# Reading a nanobody interface on a Sphingobium antidote protein

Target, the addiction module antidote protein: MMTIELTRFDAAAYLTEAEDQADLLAEALATGDVHVITQAIGIVARAHGMTELAQETGIKRQQLYRVLGPEGNPTLGTMLKLLPALGLRMRIEAAA

Starting binder, a nanobody: EVQLVESGGGLVQAGGSLRLSCVASGILVEKSVLAWYRQPPGNERDWVATIFLRFIRYADSVKGRFTVSRDNAKNTLYLQMNSLEPEDTATYYCWDFPYDIWGQGTLVTVSS

Predicted structure:
């Protein structure tokens, strides 16, 4: 029941290292699929702590759950706020 | 609508093997965060394993004995359980994040 309790999944137990988090996001980004990418960011955000992330980014906690939820599609502007707060940065590489 | 249906539970002798299936609809298993949980009789649900893309994580109690896999053509998640012990007796559920959808569960009983 997503609307009642959001603590059922312990994202920290799933991803214990920042290196694993970065690898997950890189693999998700390589798919080019917004749903996959949003889910990956959602896992990393929950491992960080949604309340803490809301405070650090200035994004309302409810809006974080919405944009990183099952039907979310965070804007580029939202991503640019989230990634630094998560200890990550975006880098563009030329395709091989 | 997202639905998950578990099957493959049954009675098995200690040391035996069993494969559970979770057939998904409304989502693609290859693009989803999916997990196995189990609920021993009279206890709370315990996390067993999670899979997303190529990343798979297992609870310490099942590492080396249980393996998660997918068949994308059948849109099905599997749990291969080897070296089963009586402590593995539980109802096994598959679960989808972030939709927070559970299957109905499938009972596994491991006799000594």
């Amino acid at each position: 029941m997503m609307t009642i309790e959001l603590t059922r999944f312990d994202a920290a137990a799933y991803l214990t290292e920042a290196e694993d988090q970065a690898d997950l996001l890189a693999e998700a980004l390589a798919t080019g699929d917004v749903h996959v990418i949003t889910q990956a960011i959602g896992i990393v955000a929950r491992a960080h702590g949604m309340t803490e992330l809301a405070q650090e980014t200035g994004i309302k906690r409810q809006q974080l759950y919405r944009v990183l939820g099952p039907e979310g599609n965070p804007t580029l502007g939202t991503m640019l706020k989230l990634l630094p707060a998560l200890g990550l940065r975006m880098r563009i590489e030329a395709a091989a | 609508e997202v639905q998950l249906v578990e099957s493959g539970g049954g009675l098995v002798q200690a040391g035996g093997s069993l494969r559970l299936s979770c057939v998904a609809s409304g989502i693609l298993v290859e693009k989803s965060v999916l997990a196995w949980y189990r609920q021993p009789p009279g206890n709370e649900r315990d996390w067993v394993a999670t899979i997303f893309l190529r990343f798979i994580r297992y609870a310490d109690s099942v590492k080396g004995r249980f393996t998660v896999s997918r068949d994308n053509a059948k849109n099905t998640l599997y749990l291969q359980m080897n070296s089963l012990e009586p402590e593995d007796t539980a109802t096994y559920y598959c679960w989808d994040f972030p939709y927070d959808i559970w299957g109905q569960g499938t009972l596994v009983t491991v006799s000594s």

Residues are numbered sequentially along each chain as shown.

## The site

Antidote proteins of this kind neutralize a partner toxin. On this one, the site is mostly helical, running from A11 to R46, with loop residues such as R8, F9, D33 and P70 at its edges. Greasy patches (L24, V36, I43) sit beside charged residues (D20, E27, R46).

The starting binder lays its CDR2 loop over the helices. F52 reaches L24, V36 and I43, while R54 pairs with the target's E27. CDR1 contributes K31, which pairs with the target's D33. CDR3 covers the edge near R8, F9 and P70.

All structures and binding effects described here are computed by a prediction model; none was measured in a laboratory. Each candidate is compared with the baseline, and replaces it only if predicted affinity is higher.

## CDR2 over the helices

What happens when two CDR2 residues change together, I51->D and R57->H?

Prediction: affinity decreases. I51 had only a slight contact with the target's Y14, and R57 used its side chain to hydrogen-bond that residue's backbone. D51 and H57 both lack steady contacts, the pose shifts, and K31 loses its salt bridge with D33. Losing R57's longer side chain may contribute, but the pair isn't separable.

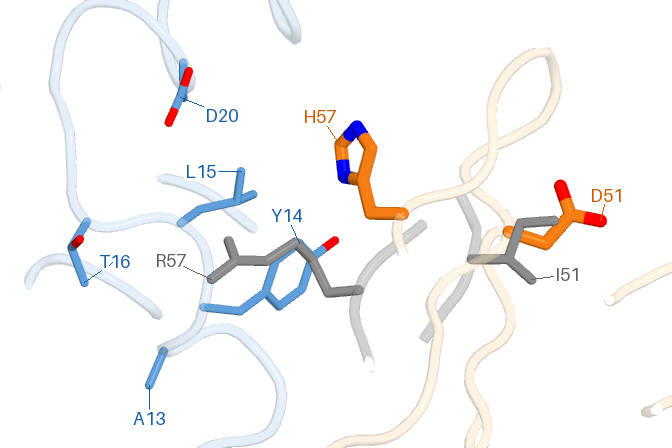
Close-up of I51->D and R57->H, with the old side chains gray, the new ones orange, and target residues including Y14 and D20 blue. Each close-up shows one of several predicted models, with close polar atoms joined by dashes; the text counts only contacts that most of the models share.

How does the site respond to F52->Y and F55->V in CDR2, joined by W95->Y in CDR3?

Prediction: affinity is lower. Y52 gains a hydrogen bond to V36's backbone but no longer touches V36's side chain or Q39. V55 keeps L24 and loses D23, along with the backbone hydrogen bond to Y14. Y95 still meets F9. A likely factor is the smaller greasy surface at 55, though three substitutions share the result.

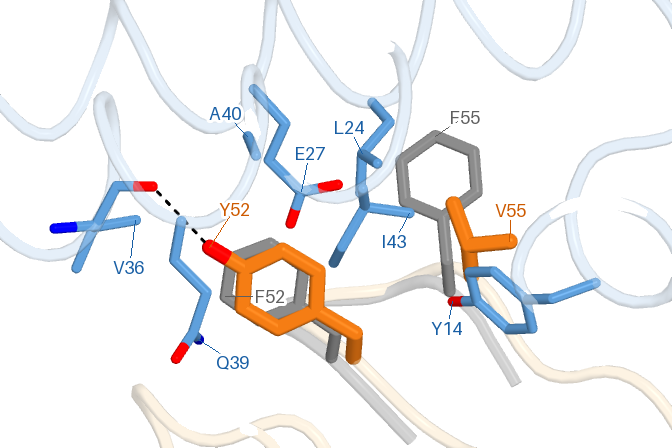
Close-up of F52->Y and F55->V beside target residues including L24, V36 and I43.

Now take L53->V and R54->Y in CDR2, with F97->S in CDR3. Does the surface tolerate them?

Prediction: a decrease in affinity. L53 had rested on E27, A28 and V36; V53 keeps only a faint touch on E27. Y54 still leans on E27 but, being uncharged, cannot form R54's salt bridge. S97 gives up F97's contact with F9. The pose shifts too, so the blame stays shared.

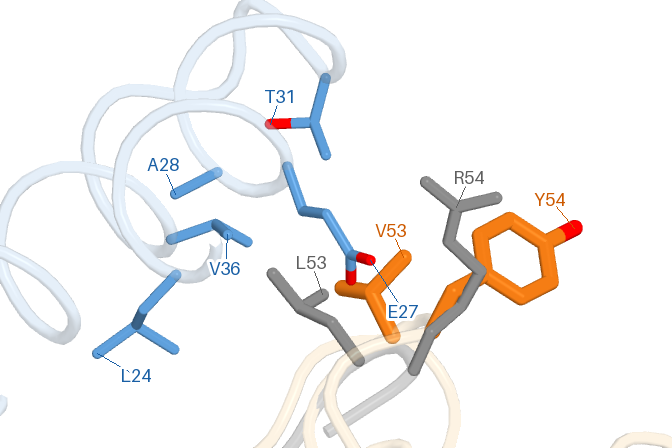
Close-up of L53->V and R54->Y, with target residues including E27, A28 and V36.

Would a larger ring help? The next candidate carries F52->W and R57->M in CDR2, plus F97->M in CDR3.

Prediction: affinity is much lower. The model cannot settle on a reliable placement, so there are no new contacts to interpret. In the baseline, F52 sits among L24, V36, Q39, A40 and I43; tryptophan's extra bulk may be hard to fit there, but the two methionines are equally under suspicion.

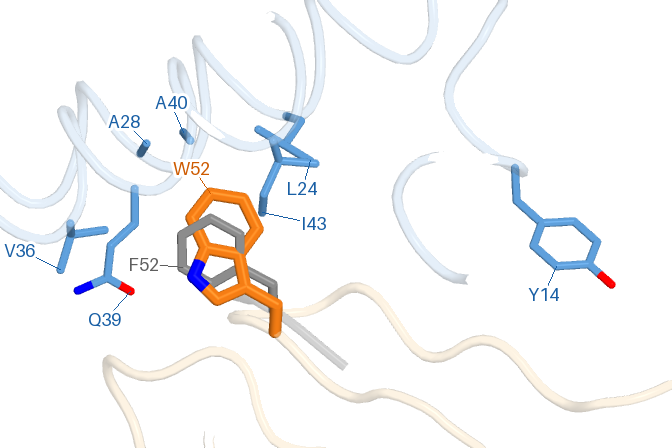
Close-up of F52->W, with target residues including L24, V36 and I43.

## The edges of CDR2 and CDR3

Two modest substitutions come next: T50->A in CDR2 and D100->E in CDR3. What do they do?

Prediction: affinity increases, and this candidate becomes the baseline. Yet the listed contacts at both positions are unchanged: A50 still touches F9 and Y14, and E100 keeps the salt bridge with R8. Keeping the acid preserves that charge pairing, but the contacts don't explain the gain.

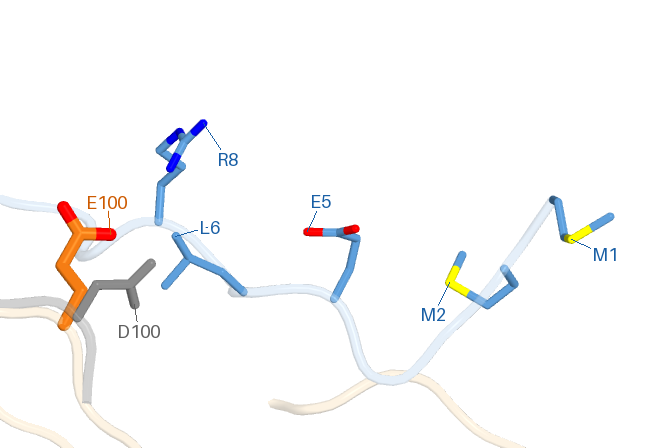
Close-up of D100->E near target residues including R8 and E5.

From this new baseline, what follows from F55->L and R57->T in CDR2 with P98->T in CDR3?

Prediction: affinity is lower than the baseline's. L55 touches L15 and L24 but loses D23 and the backbone hydrogen bond to Y14. R57 had also been pairing with the target's D20; T57, uncharged and shorter, only touches Y14. T98 gains a hydrogen bond to Q39, while E100 loses R8. The lost charge pairs may outweigh that gain.

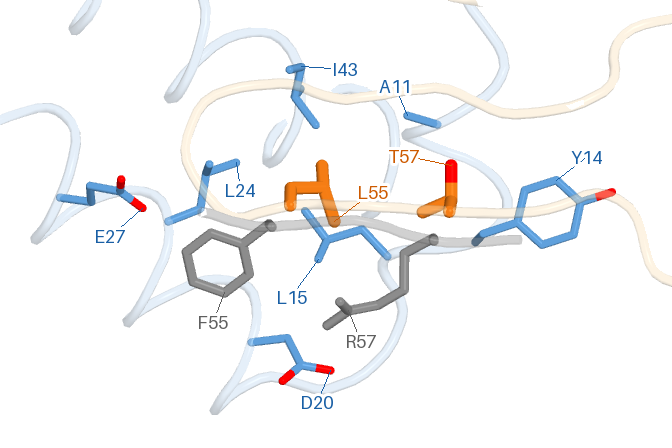
Close-up of F55->L and R57->T, with target residues including Y14, L15, D20 and L24.

What if position 98 in CDR3 changes alone, P98->L?

Prediction: affinity is higher, and the baseline moves again. L98 touches the same three target residues as P98: Q39, G69 and P70. Elsewhere, V33 gains contact with Q39, including a backbone hydrogen bond, and F97 meets F9, while E100 loses its salt bridge with R8. The contacts offer only a partial account.

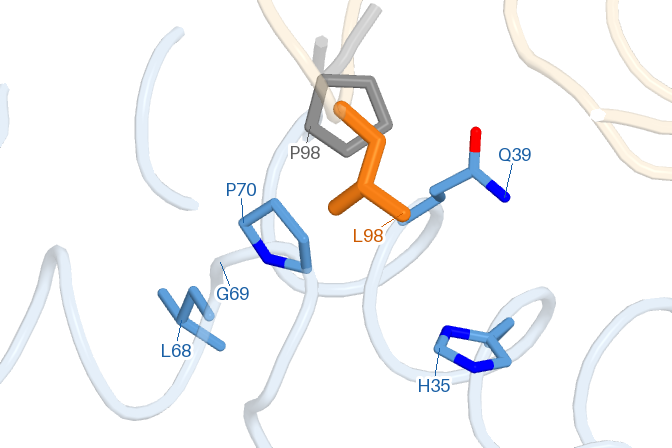
Close-up of P98->L, with target residues including Q39, G69 and P70.

## The aromatic at 55 and its neighbor at 57

F55 sits in CDR2. What does a single substitution, F55->T, cost or gain?

Prediction: a large drop in affinity. F55 had covered D23 and L24 and held Y14 through its backbone. T55 has just a faint contact with D20, the pose shifts, and K31 loses D33. Since nothing else is substituted, the effect traces to this position; a small, more polar side chain probably cannot replace the aromatic surface.

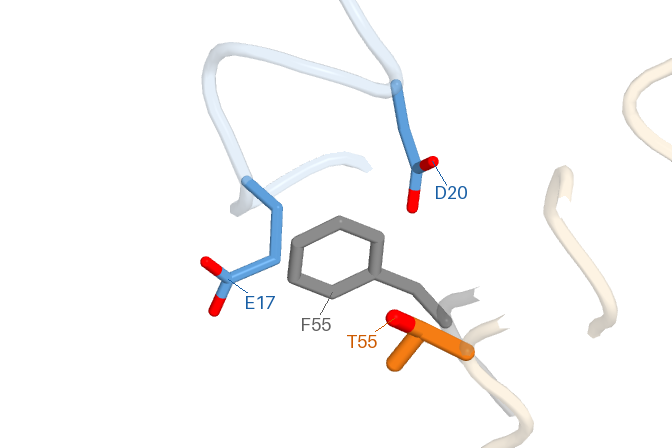
Close-up of F55->T, with the old binder laid onto the new pose and target residues E17 and D20 shown.

Two positions along CDR2, can glutamine stand in for arginine, R57->Q?

Prediction: affinity falls far below the baseline's. Q57 touches F9 and Y14 and hydrogen-bonds to Y14, so it is hardly idle. But it is uncharged, and the salt bridge between R57 and D20 disappears. That loss may matter, although the whole pose also differs.

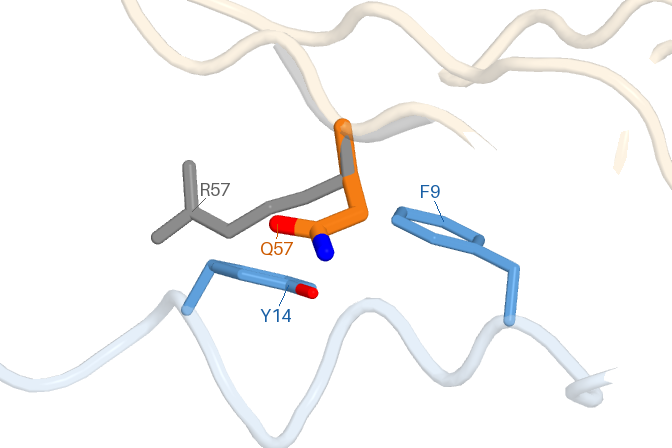
Close-up of R57->Q, with the old binder laid onto the new pose and target residues F9 and Y14 shown.

Could a ring with a hydroxyl serve at 55? This candidate combines F55->Y and R57->A in CDR2 with E100->D in CDR3.

Prediction: affinity is lower. Y55 contacts Y14, L15 and D20, even hydrogen-bonding to D20, but leaves D23 and L24. A57 keeps only Y14. E100 had been pairing with R46, whereas D100 finds just a slight contact with H35. With a different pose and fewer charge pairs, no single substitution can be held responsible.

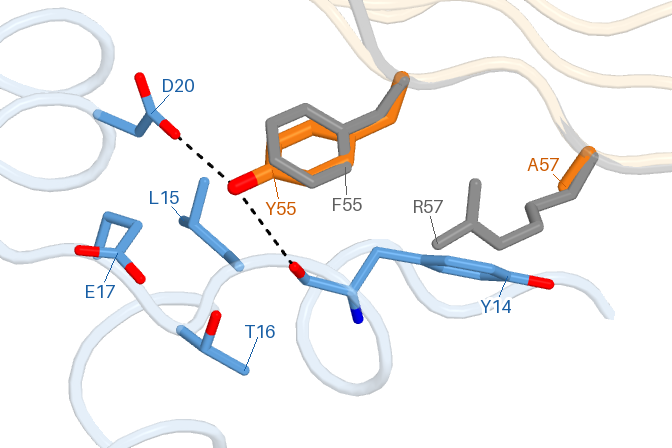
Close-up of F55->Y and R57->A, with the old binder laid onto the new pose and target residues including Y14, L15 and D20.

## The tip of CDR3 and the middle of CDR2

What does the ring at 97 in CDR3 contribute? Consider F97->I alone.

Prediction: affinity decreases. F97 had spread over F9, Q39, G42, I43 and R46; I97 reaches only F9. W95 loses F9 as well, and E100 loses its salt bridge with R46. Isoleucine is still greasy, so the likelier shortfall is its smaller, non-aromatic surface.

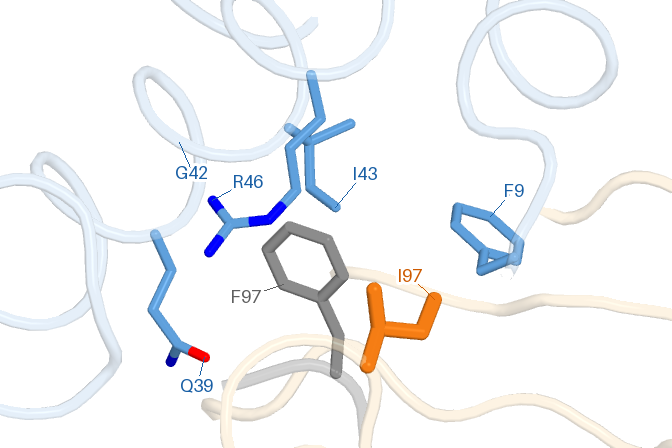
Close-up of F97->I, with target residues including F9, I43 and R46.

And L53, in the middle of CDR2: what does L53->Y do?

Prediction: affinity is much lower. Y53 keeps V36 and gains T31, but abandons E27 and A28. The pose shifts, and nearby hydrogen bonds to F9's backbone and to Y14 vanish. As this substitution stands alone, the position matters; tyrosine's larger, more polar side chain probably suits this spot poorly.

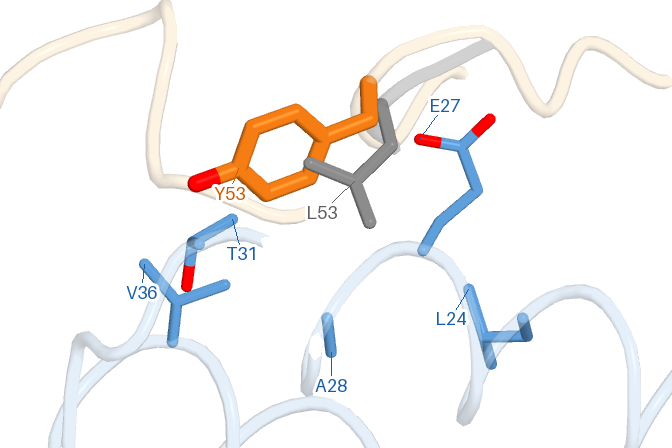
Close-up of L53->Y, with target residues including E27, A28, T31 and V36.

## Across CDR2 and CDR3 together

What becomes of three simultaneous changes: R57->F in CDR2, with L98->K and E100->D in CDR3?

Prediction: affinity increases, giving a new baseline. F57 gives up R57's salt bridge with D20 and touches F9, A11, Y14 and L15 instead. K98 keeps only P70, and D100 pairs with R8. W47, in the framework, now meets F9 and Y14. The broad aromatic contact at 57 is a plausible contributor, but the three substitutions are never separated.

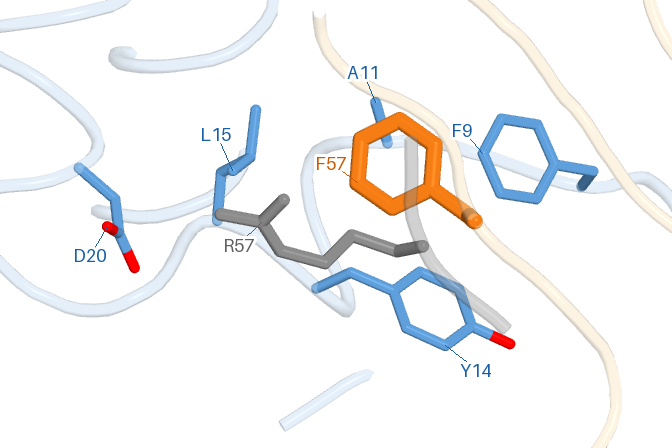
Close-up of R57->F, with target residues including F9, A11, Y14 and L15.

Can position 55 carry a positive charge? Here F55->R and L53->I in CDR2 accompany K98->F in CDR3.

Prediction: affinity is much lower. R55 forms a salt bridge with D20 but gives up L15, D23 and L24. I53 retains only E27, and F98 moves onto L24 and V36. The pose shifts, and K31 loses D33. One new charge pair apparently doesn't repay the lost greasy contact, though the substitutions act together.

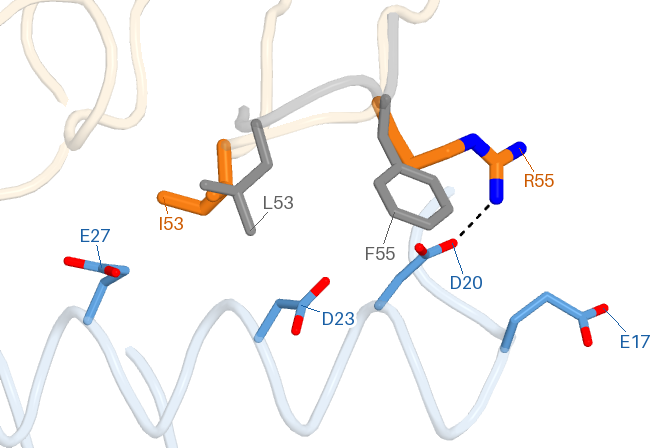
Close-up of F55->R and L53->I, with the old binder laid onto the new pose and target residues including D20, D23 and E27.

What if two greasy residues are altered only modestly, V33->A in CDR1 and L53->I in CDR2?

Prediction: affinity is lower. A33 loses F9 and only grazes Q39. I53 keeps E27 and A28 but not V36, and R54's backbone hydrogen bond to E27 goes too. Reduced greasy contact is a reasonable inference, shared between both positions.

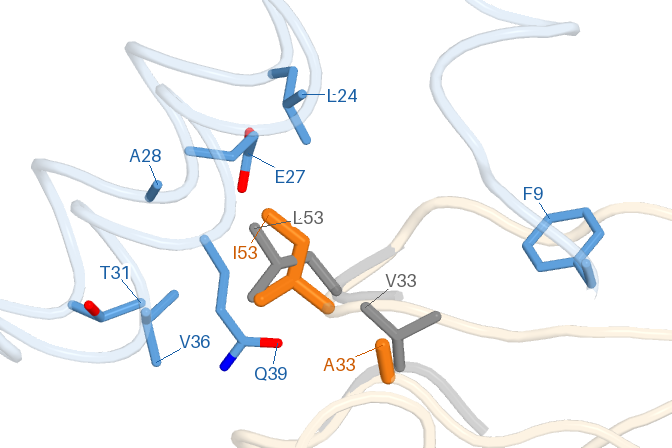
Close-up of V33->A and L53->I, with target residues including F9, E27, A28 and V36.

Do the charged positions need their exact residues? Try R54->K in CDR2 with D100->A in CDR3.

Prediction: affinity drops by a large margin. K54 keeps its backbone hydrogen bond and its contact with E27, but not the salt bridge. A100, having no charge, loses R8 entirely. Two missing charge pairs may explain the drop; how much each matters is unknown.

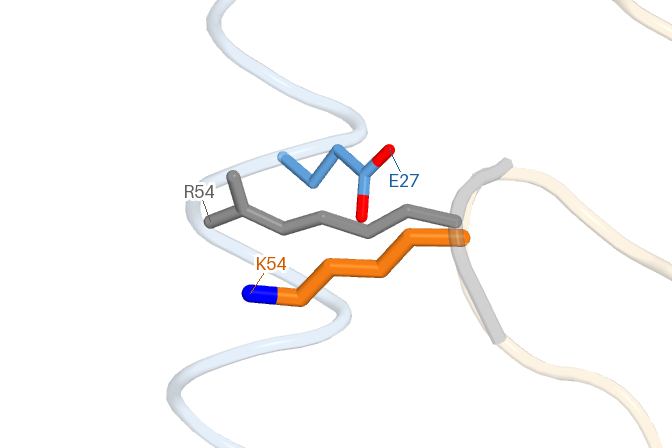
Close-up of R54->K beside the target's E27.

And what of F52->W together with R54->Y, both in CDR2?

Prediction: affinity is much lower. Again the model finds no placement it can trust, so the new contacts cannot be read. The baseline's F52 sits against L24, V36, A40 and I43, and R54 pairs with E27. Tryptophan's size and the lost charge are both possible causes.

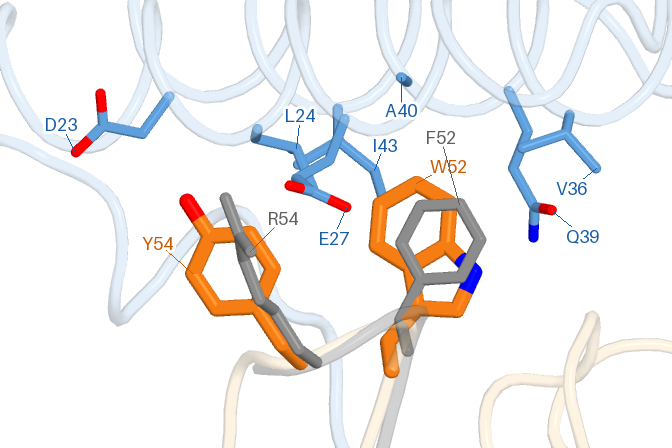
Close-up of F52->W and R54->Y, with target residues including L24, E27, V36 and I43.

## The overall best and what the target wants

The overall best is the candidate that brought in F57, K98 and D100. Compared with the start, it carries T50->A, R57->F and P98->K, and its predicted affinity is much higher.

Final design: EVQLVESGGGLVQAGGSLRLSCVASGILVEKSVLAWYRQPPGNERDWVAAIFLRFIFYADSVKGRFTVSRDNAKNTLYLQMNSLEPEDTATYYCWDFKYDIWGQGTLVTVSS

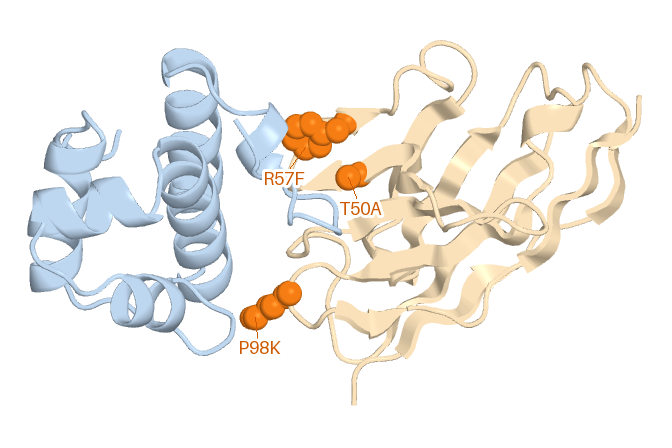
The whole final complex, with the target pale blue, the binder pale orange, and the side chains that differ from the start as orange spheres.

What, then, do the predictions favor? In CDR2, keep phenylalanine at 52 and 55 and leucine at 53, facing the greasy helix patch. Threonine at 55 and tyrosine at 53 each lower predicted affinity sharply on their own. Tryptophan at 52 appears in both candidates without a trustworthy pose, though never alone.

Keep arginine at 54 to pair with E27; lysine and tyrosine fare worse, but always in company. At 57, a broad aromatic looks promising near F9, A11, Y14 and L15, while glutamine alone does badly.

In CDR3, keep phenylalanine at 97, since isoleucine alone is worse. Position 98 is more permissive: leucine alone helps, and lysine belongs to the best design. An acid at 100 can pair with R8 or R46, so avoid removing its charge. In CDR1, K31 pairs with D33 in the final design, but it is never substituted, so its importance remains untested.